# Fitting an antibody to Mediator subunit 20

A lysine near the end of the target's chain sits among the starting antibody's tyrosines and aspartates. It belongs to Mediator of RNA polymerase II transcription subunit 20 (mdt-20) from Caenorhabditis briggsae. Nobody has measured binding here: every structure and outcome is a computed prediction.

Target sequence: MGVSWVFEAEQTAKSVERILEGIGAELMGQFQVDVIPYNPATPSTDYATNIVMHHSKCPQSTFSICPKTDFRVSPKAVCDRGFDLILGKLAGGLVIDNAGKIEINGNEYNIHSDWTVRVGTATQGTTVKGVVVEVEYDPTVIIVQCREMMAEFIKQVFNKYHETQPEIFKITEKPERYSTLDTMWQYLQIAAKLRKKT

Starting antibody Fv: VH: EVQLVQSGAEVKKPGATVKISCKVSGYTFTDYYMNWVQQAPGKGLEWMGYVDPRDGETDYAEKFQGRVTITADTSTDTAYMELSSLRSEDTAVYYCARDRQQFSDFFDPWGQGTTVTVSS VL: DIQMTQSPSSLSASVGDRVTITCKASQSISSYVDWYQQKPGKAPKLLIIAASKLQSGVPSRFSGSGSGTDFTFTISSLQPEDIATYYCQQSSVSPYTFGGGTKVEIK

This is the structural model for those sequences.
Amino acid sequence: MGVSWVFEAEQTAKSVERILEGIGAELMGQFQVDVIPYNPATPSTDYATNIVMHHSKCPQSTFSICPKTDFRVSPKAVCDRGFDLILGKLAGGLVIDNAGKIEINGNEYNIHSDWTVRVGTATQGTTVKGVVVEVEYDPTVIIVQCREMMAEFIKQVFNKYHETQPEIFKITEKPERYSTLDTMWQYLQIAAKLRKKT
Amino acid sequence: EVQLVQSGAEVKKPGATVKISCKVSGYTFTDYYMNWVQQAPGKGLEWMGYVDPRDGETDYAEKFQGRVTITADTSTDTAYMELSSLRSEDTAVYYCARDRQQFSDFFDPWGQGTTVTVSS
Amino acid sequence: DIQMTQSPSSLSASVGDRVTITCKASQSISSYVDWYQQKPGKAPKLLIIAASKLQSGVPSRFSGSGSGTDFTFTISSLQPEDIATYYCQQSSVSPYTFGGGTKVEIK
Repeated sequence: MGVSWVFEAEQTAKSVERILEGIGAELMGQFQVDVIPYNPATPSTDYATNIVMHHSKCPQSTFSICPKTDFRVSPKAVCDRGFDLILGKLAGGLVIDNAGKIEINGNEYNIHSDWTVRVGTATQGTTVKGVVVEVEYDPTVIIVQCREMMAEFIKQVFNKYHETQPEIFKITEKPERYSTLDTMWQYLQIAAKLRKKT
Repeated sequence: EVQLVQSGAEVKKPGATVKISCKVSGYTFTDYYMNWVQQAPGKGLEWMGYVDPRDGETDYAEKFQGRVTITADTSTDTAYMELSSLRSEDTAVYYCARDRQQFSDFFDPWGQGTTVTVSS
Repeated sequence: DIQMTQSPSSLSASVGDRVTITCKASQSISSYVDWYQQKPGKAPKLLIIAASKLQSGVPSRFSGSGSGTDFTFTISSLQPEDIATYYCQQSSVSPYTFGGGTKVEIK
């Protein structure tokens, strides 16, 4: 997977898809992301939530983040799908919070082979919480090589001003390579905001 | 030490606007949401809305939509709540309260409260 | 919006008594309930998160339990300094609504 920029759209999923179709985007199939809170089961301890996530484009992986306010200091891991079974069997450990789960379901598009755009509807239970767009530039995992181009793509295609870039895009130091965990952090942050919206 | 210090008591006439400040210290202001809560005399707590100091995003309870404006000034580490078209039933104590940005949305700490009296 | 029905609205008990307060949510909210204490003239203070997790510095006589729609807050042995109004709050679905409060007094 390349570098992704994930954001909440103000438009309906159908409106976003019509924009993509209008610029010649090819429908490639469906995608799903889920964001699942696991809460500590033990009483009288400090509260700590583990957020377990899956992205349908990484079917062999489970992503786990204990979010702090900063990506760099948040404990995080990429595990195989066996991790889900281990979480379910930890006595006195973590309890799944199905009510707090955010699911993002939608369609994946390709534009000129270099761009993948995912448009999904986020739901909590039966409640629609918003529309999420992931713009992925496939050819690189180096943020500085594509950051400005991705911002221009989003501006031109979605007519969206980007006051706030994803945190990973603001790093000026020579970072590690962009990874799928960086994408999942963006989904986590958006899901957290969508959950708070009425 | 984390502190939320609110501006002093206000007396207003019906139809006026009030703006209450909440100055923070002891933590990074942009790391947490700031909420506002109303408590009418002898009544319970009622959530009004929040602001995300990082980008200024807000959401408001339906009861206050159209009359409340919640803002954050990161240069002074201060949140504000402005309530317009005041009525006598807006007489209350108003609290600011910090919450986390993750999936754990509890309020800790709270400001000391600001009493607003609306009388004709 | 999720309704939080808190009961009783008030109670009187003697020092040393066990006090129980309940909150019922209008729909399932998992364990997303927090409990606050508000002493007269003071701001609310967070006691319990996630239905059962005591905050640092909170005396062990306070406890909470429940999941889904039914939640319980207990003071195992009431003390004079526990005179306050207690509130539950759901934090699962915005807007985050409070229970109506329970005023606890000493006989």

Antibody residues are marked HC (heavy chain) or LC (light chain), and unmarked residues are the target's. Numbering runs sequentially along each chain and follows no antibody scheme.

## The heavy chain around Lys193 and Lys196

Problem: Do HC D31Q and HC D55Q together leave binding unchanged?

Solution: No, predicted binding falls far below that of the start, which stays in place. HC Asp31 originally rests against Thr69, and HC Asp55 forms a salt bridge with Lys193. With neutral glutamines, the antibody cannot be placed reliably. Losing the charge pair is a plausible cause, but the substitutions are not tested separately.

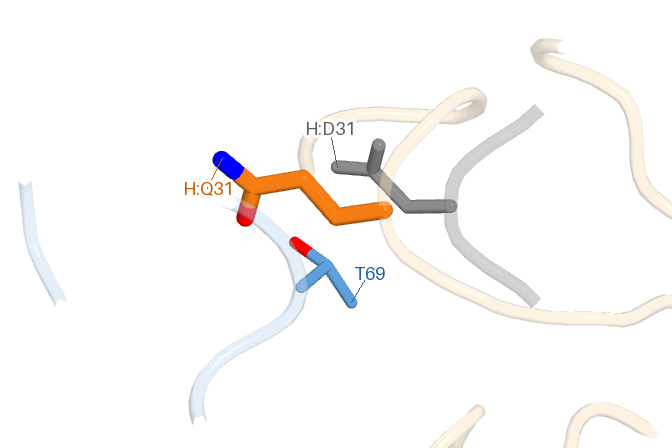
HC D31Q beside Thr69, with the old side chain in gray, the new one in orange and the target in blue. Only one of the repeated predictions is pictured each time, with dashes for its possible hydrogen bonds; the text follows the consensus of the predictions, so the two can differ.

Problem: Should I prioritize a design with HC Y33E and HC Y50M?

Solution: No, it is predicted to bind worse, so we keep the start. Both tyrosines lie against Lys196, and the modelled complex is uncertain without them. Aromatic rings may support a lysine's long hydrocarbon stem better than flexible glutamate and methionine do.

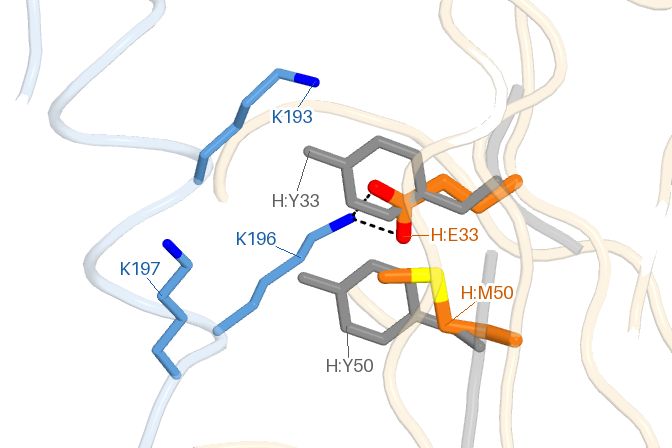
HC Y33E and HC Y50M with Lys193, Lys196 and Lys197.

Problem: Is HC Y50P with LC S92N an improvement or a regression?

Solution: A predicted regression, so the start stands. Beforehand, HC Tyr50 touches Lys196, and the LC Ser92 backbone hydrogen-bonds to Gln124 and Arg195. Afterward, the structure is too uncertain to read. Proline might distort the backbone as well as remove an aromatic surface, though either substitution could be responsible.

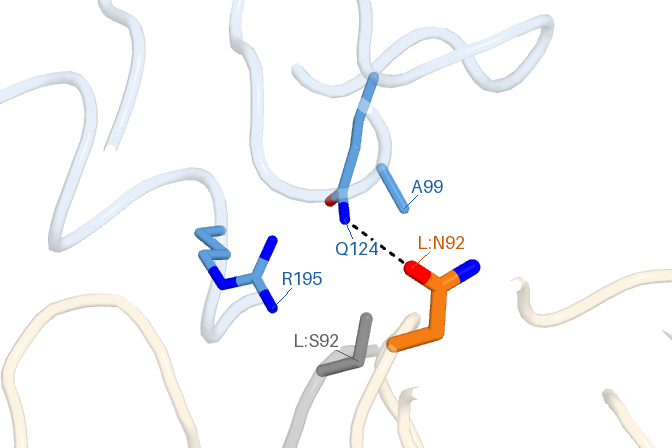
LC S92N with Ala99, Gln124 and Arg195.

Problem: Does combining HC Y50W and HC Q102W leave binding unchanged?

Solution: No, predicted binding rises sharply, making this the best design so far. HC Trp50 keeps the tyrosine's contact with Lys196, adds a hydrogen bond to that lysine's backbone and reaches Lys197. HC Trp102, like the glutamine, touches Pro67 and bonds to the Lys68 backbone, but it also spreads across Trp185, Leu188, Gln189 and Ala192. A broad ring seems well suited to this largely nonpolar helix face, although the gain can only be assigned to the pair.

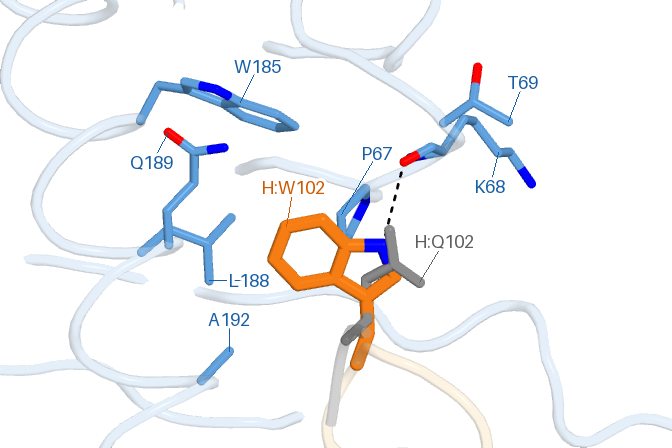
HC Q102W with Pro67, Lys68, Trp185, Leu188, Gln189 and Ala192.

## The Pro43 loop and the partners of Lys196

Problem: Should I prioritize adding LC K53G?

Solution: Yes, computed binding rises, and the glycine is carried forward. LC Lys53 contacts Pro40 and Pro43 and bonds to the Pro40 backbone, whereas glycine only grazes Pro43. Meanwhile, LC Ile49 meets Pro43 and HC Phe106 meets Thr45. Removing the side chain may let this target loop settle against neighboring antibody residues.

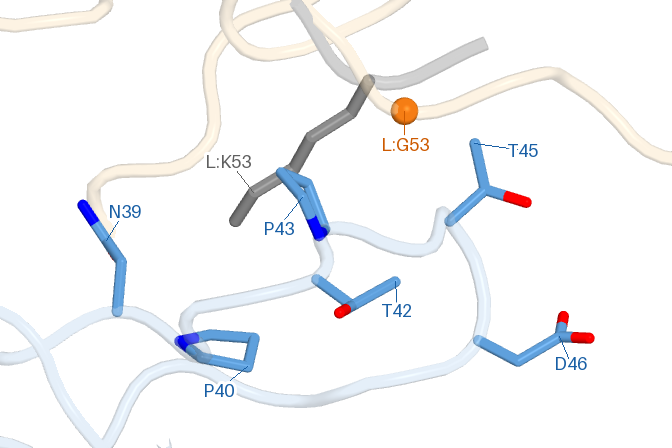
LC K53G beside the target stretch containing Pro40, Pro43 and Thr45.

Problem: Is HC D99Y an improvement or a regression over the best design so far?

Solution: A regression in predicted binding, so the aspartate stays. Tyrosine still touches Lys196 but cannot reproduce the salt bridge of HC Asp99. The bridge between HC Asp105 and Arg195 also disappears. Charge appears to matter more than added surface here.

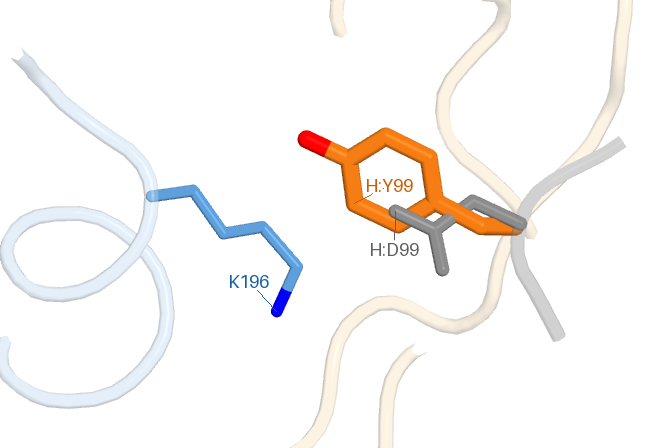
HC D99Y next to Lys196.

Problem: Does LC Y96D leave binding unchanged?

Solution: Yes, modelled binding is about the same, and the substitution is not kept. LC Tyr96 hydrogen-bonds to Lys196, while the shorter aspartate scarcely reaches it. This suggests that the bond is dispensable, and that an opposite charge needs suitable reach to help.

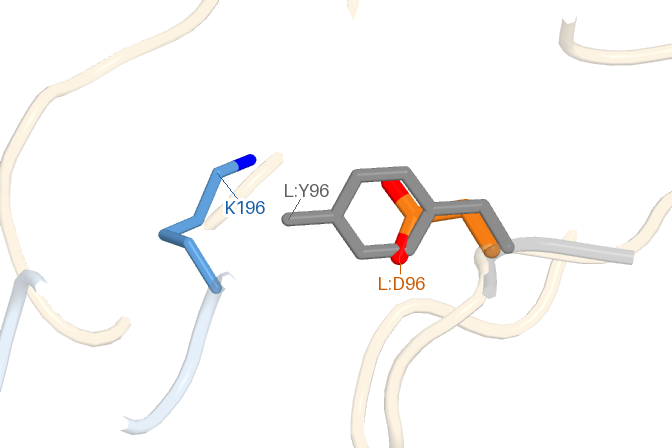
LC Y96D next to Lys196.

Problem: Should LC G53V be a priority when choosing binders to make?

Solution: No, expected binding falls, and glycine stays. Valine makes fuller contact with Pro43, but HC Phe106 leaves Thr45, and LC Ser30 loses its hydrogen bonds to Asp97 and Ala99. Since glycine outranks both lysine and valine, this position probably needs room or backbone flexibility.

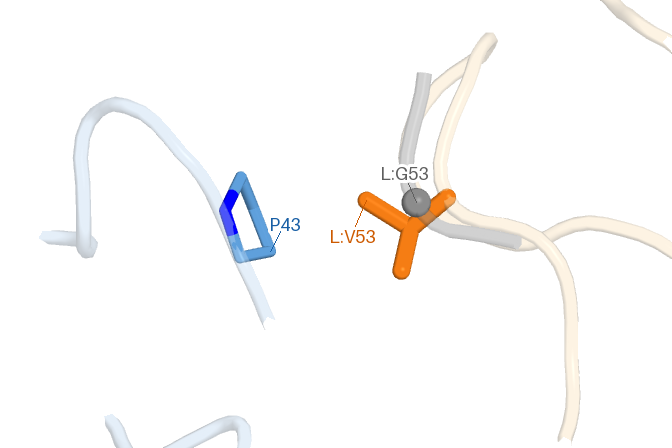
LC G53V next to Pro43.

## The CDR3 loops of both chains

Problem: Is HC F103W a step forward or back for binding?

Solution: Neither, it is predicted to perform on par, and phenylalanine is retained. HC Phe103 occupies a mostly hydrophobic pocket that includes Val35, Pro37, Ile51 and Ala192. Tryptophan keeps most of those contacts and bonds to the Gly100 backbone. However, HC Asp105 loses its salt bridge to Lys196, so gains and losses may cancel.

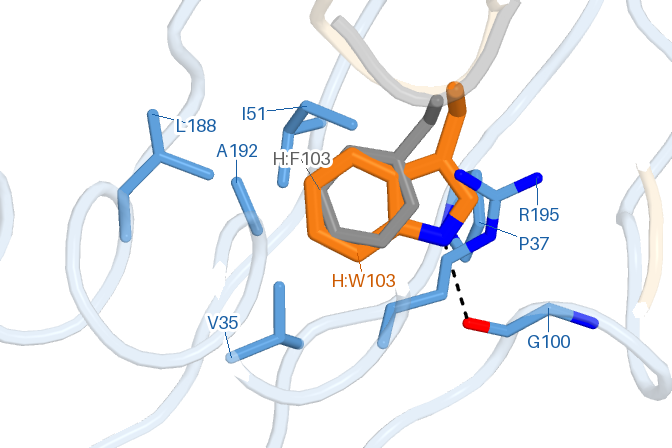
HC F103W among Val35, Pro37, Ile51, Gly100, Leu188, Ala192 and Arg195.

Problem: Does binding stay the same with HC Q101V?

Solution: Yes, the prediction hardly moves, so glutamine remains. HC Gln101 has no consistent partner on the target, and valine merely brushes Ala192 and Lys196. Neither side chain seems to contribute much.

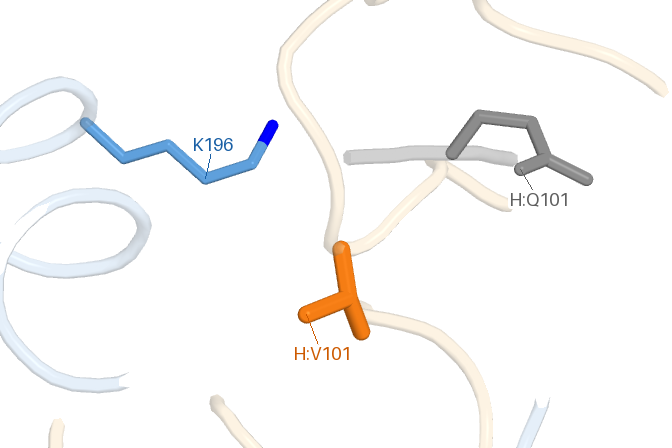
HC Q101V near Lys196, with the earlier antibody overlaid on the new pose.

Problem: Should I prioritize LC S92Y?

Solution: Yes, mildly: predicted binding rises slightly, and this becomes the best design so far. Serine's backbone bonds to Gln124 and Arg195 give way to a tyrosine that lies against Ala99 and Gln124 and bonds to the Ala99 backbone. LC Ser30 and LC Ser91 also lose hydrogen bonds, which may explain why the added surface brings so little.

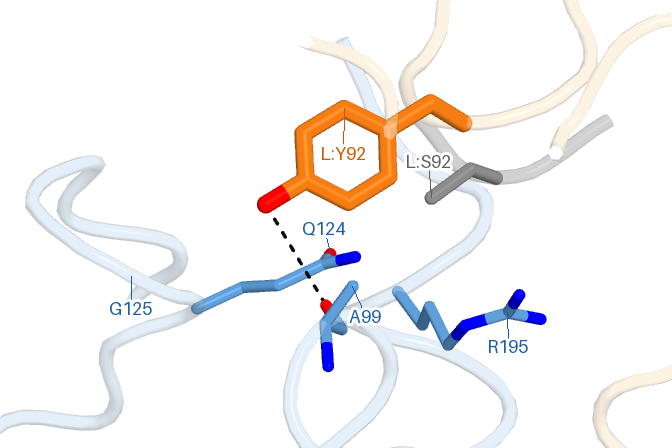
LC S92Y with Ala99, Gln124, Gly125 and Arg195.

Problem: Is the neighboring LC V93Y an improvement or a regression?

Solution: Neither, computed binding is comparable, and valine stays. Valine skims Gln124 and Lys129, and tyrosine makes similarly faint contact with Lys129 and Arg195. The larger ring apparently finds little to rest on.

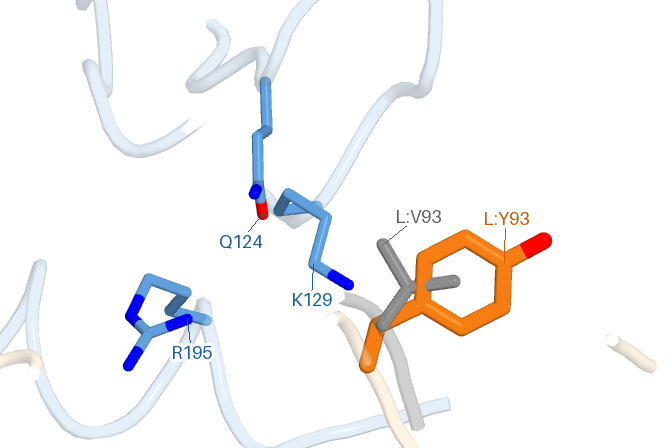
LC V93Y with Gln124, Lys129 and Arg195.

Problem: Does HC F103D leave binding unchanged?

Solution: No, predicted binding goes down, so phenylalanine is kept. Aspartate leaves the pocket around Val35, Pro37 and Ile51 and sits by Ala48 and Thr49. HC Trp102 also loses Pro67 and Trp185. Burying a charge among nonpolar groups is costly, which likely drives the rearrangement.

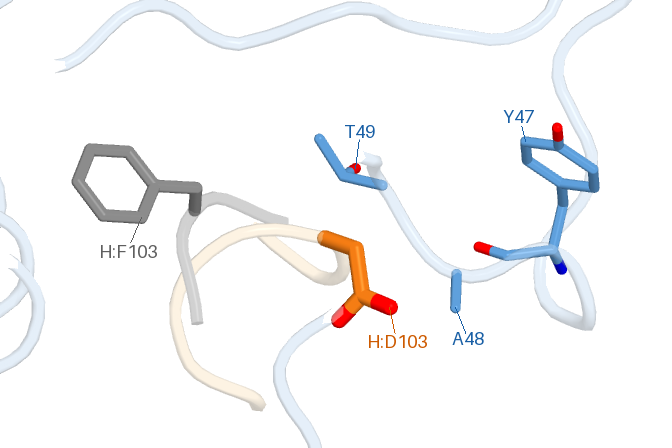
HC F103D near Tyr47, Ala48 and Thr49, with the earlier antibody overlaid on the new pose.

Problem: Does HC S104I deserve priority?

Solution: Yes, by a small predicted margin, and it is carried forward. Serine only just reaches Thr49 and Arg195, while isoleucine nestles against Asn39 and Tyr47. Nearby, HC Arg100 trades a hydrogen bond with Thr45 for bonds with Thr49 and Lys196. The branched hydrocarbon may cover surface that serine leaves open.

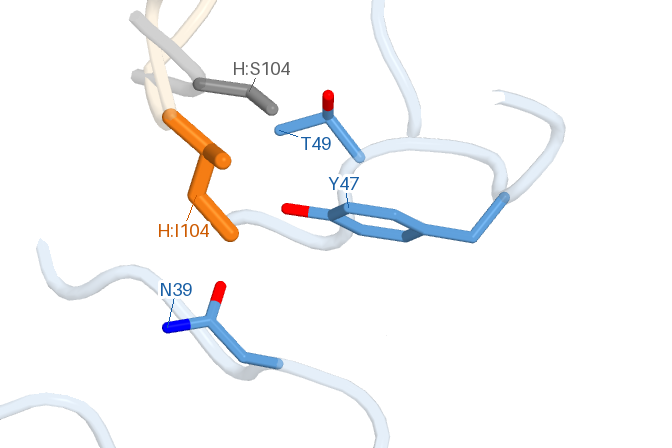
HC S104I with Asn39, Tyr47 and Thr49.

## The whole interface

The best design overall combines HC Y50W, Q102W and S104I with LC K53G and S92Y. Its predicted binding is far better than the start's, and its interface is modelled with confidence.

Its sequence: VH: EVQLVQSGAEVKKPGATVKISCKVSGYTFTDYYMNWVQQAPGKGLEWMGWVDPRDGETDYAEKFQGRVTITADTSTDTAYMELSSLRSEDTAVYYCARDRQWFIDFFDPWGQGTTVTVSS VL: DIQMTQSPSSLSASVGDRVTITCKASQSISSYVDWYQQKPGKAPKLLIIAASGLQSGVPSRFSGSGSGTDFTFTISSLQPEDIATYYCQQSYVSPYTFGGGTKVEIK

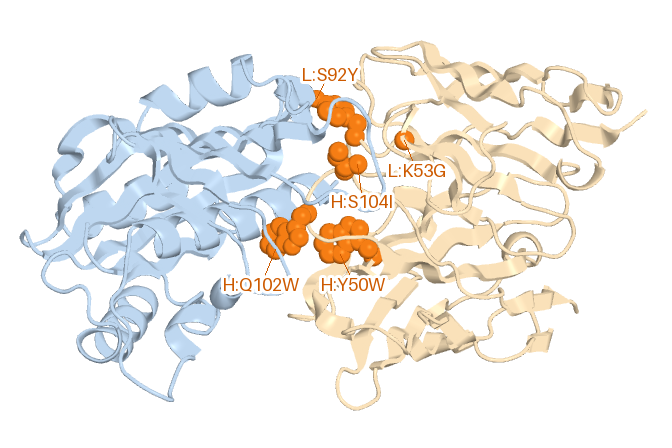
The final complex, with the target in pale blue, the antibody in pale orange and side chains that differ from the start as orange spheres.

The predictions favor a hydrophobic center in CDR-H3. That means phenylalanine or tryptophan at HC 103 in the pocket by Val35, Pro37 and Ile51, and tryptophan at HC 102 against the Trp185 helix. The latter is supported only together with HC Trp50, which lies along Lys196 and Lys197.

For the target's basic end, they favor acids backed by aromatic rings. HC Asp99 pairing with Lys196 has the most direct support. In the model, HC Asp52 and Asp55 also pair with Lys193, HC Asp105 pairs with Arg195 and Lys196, and HC Tyr33 flanks Lys196.

At the edges, they favor glycine at LC 53 beside Pro43, with smaller gains from tyrosine at LC 92 and isoleucine at HC 104. The substitutions tried at HC 101, LC 93 and LC 96 make little predicted difference.

The predictions argue against an acid in the HC 103 pocket, tyrosine in place of HC Asp99, and bulk at LC 53. On the less specific evidence of paired substitutions, they also discourage stripping the heavy chain's acids and rings from around Lys193 and Lys196.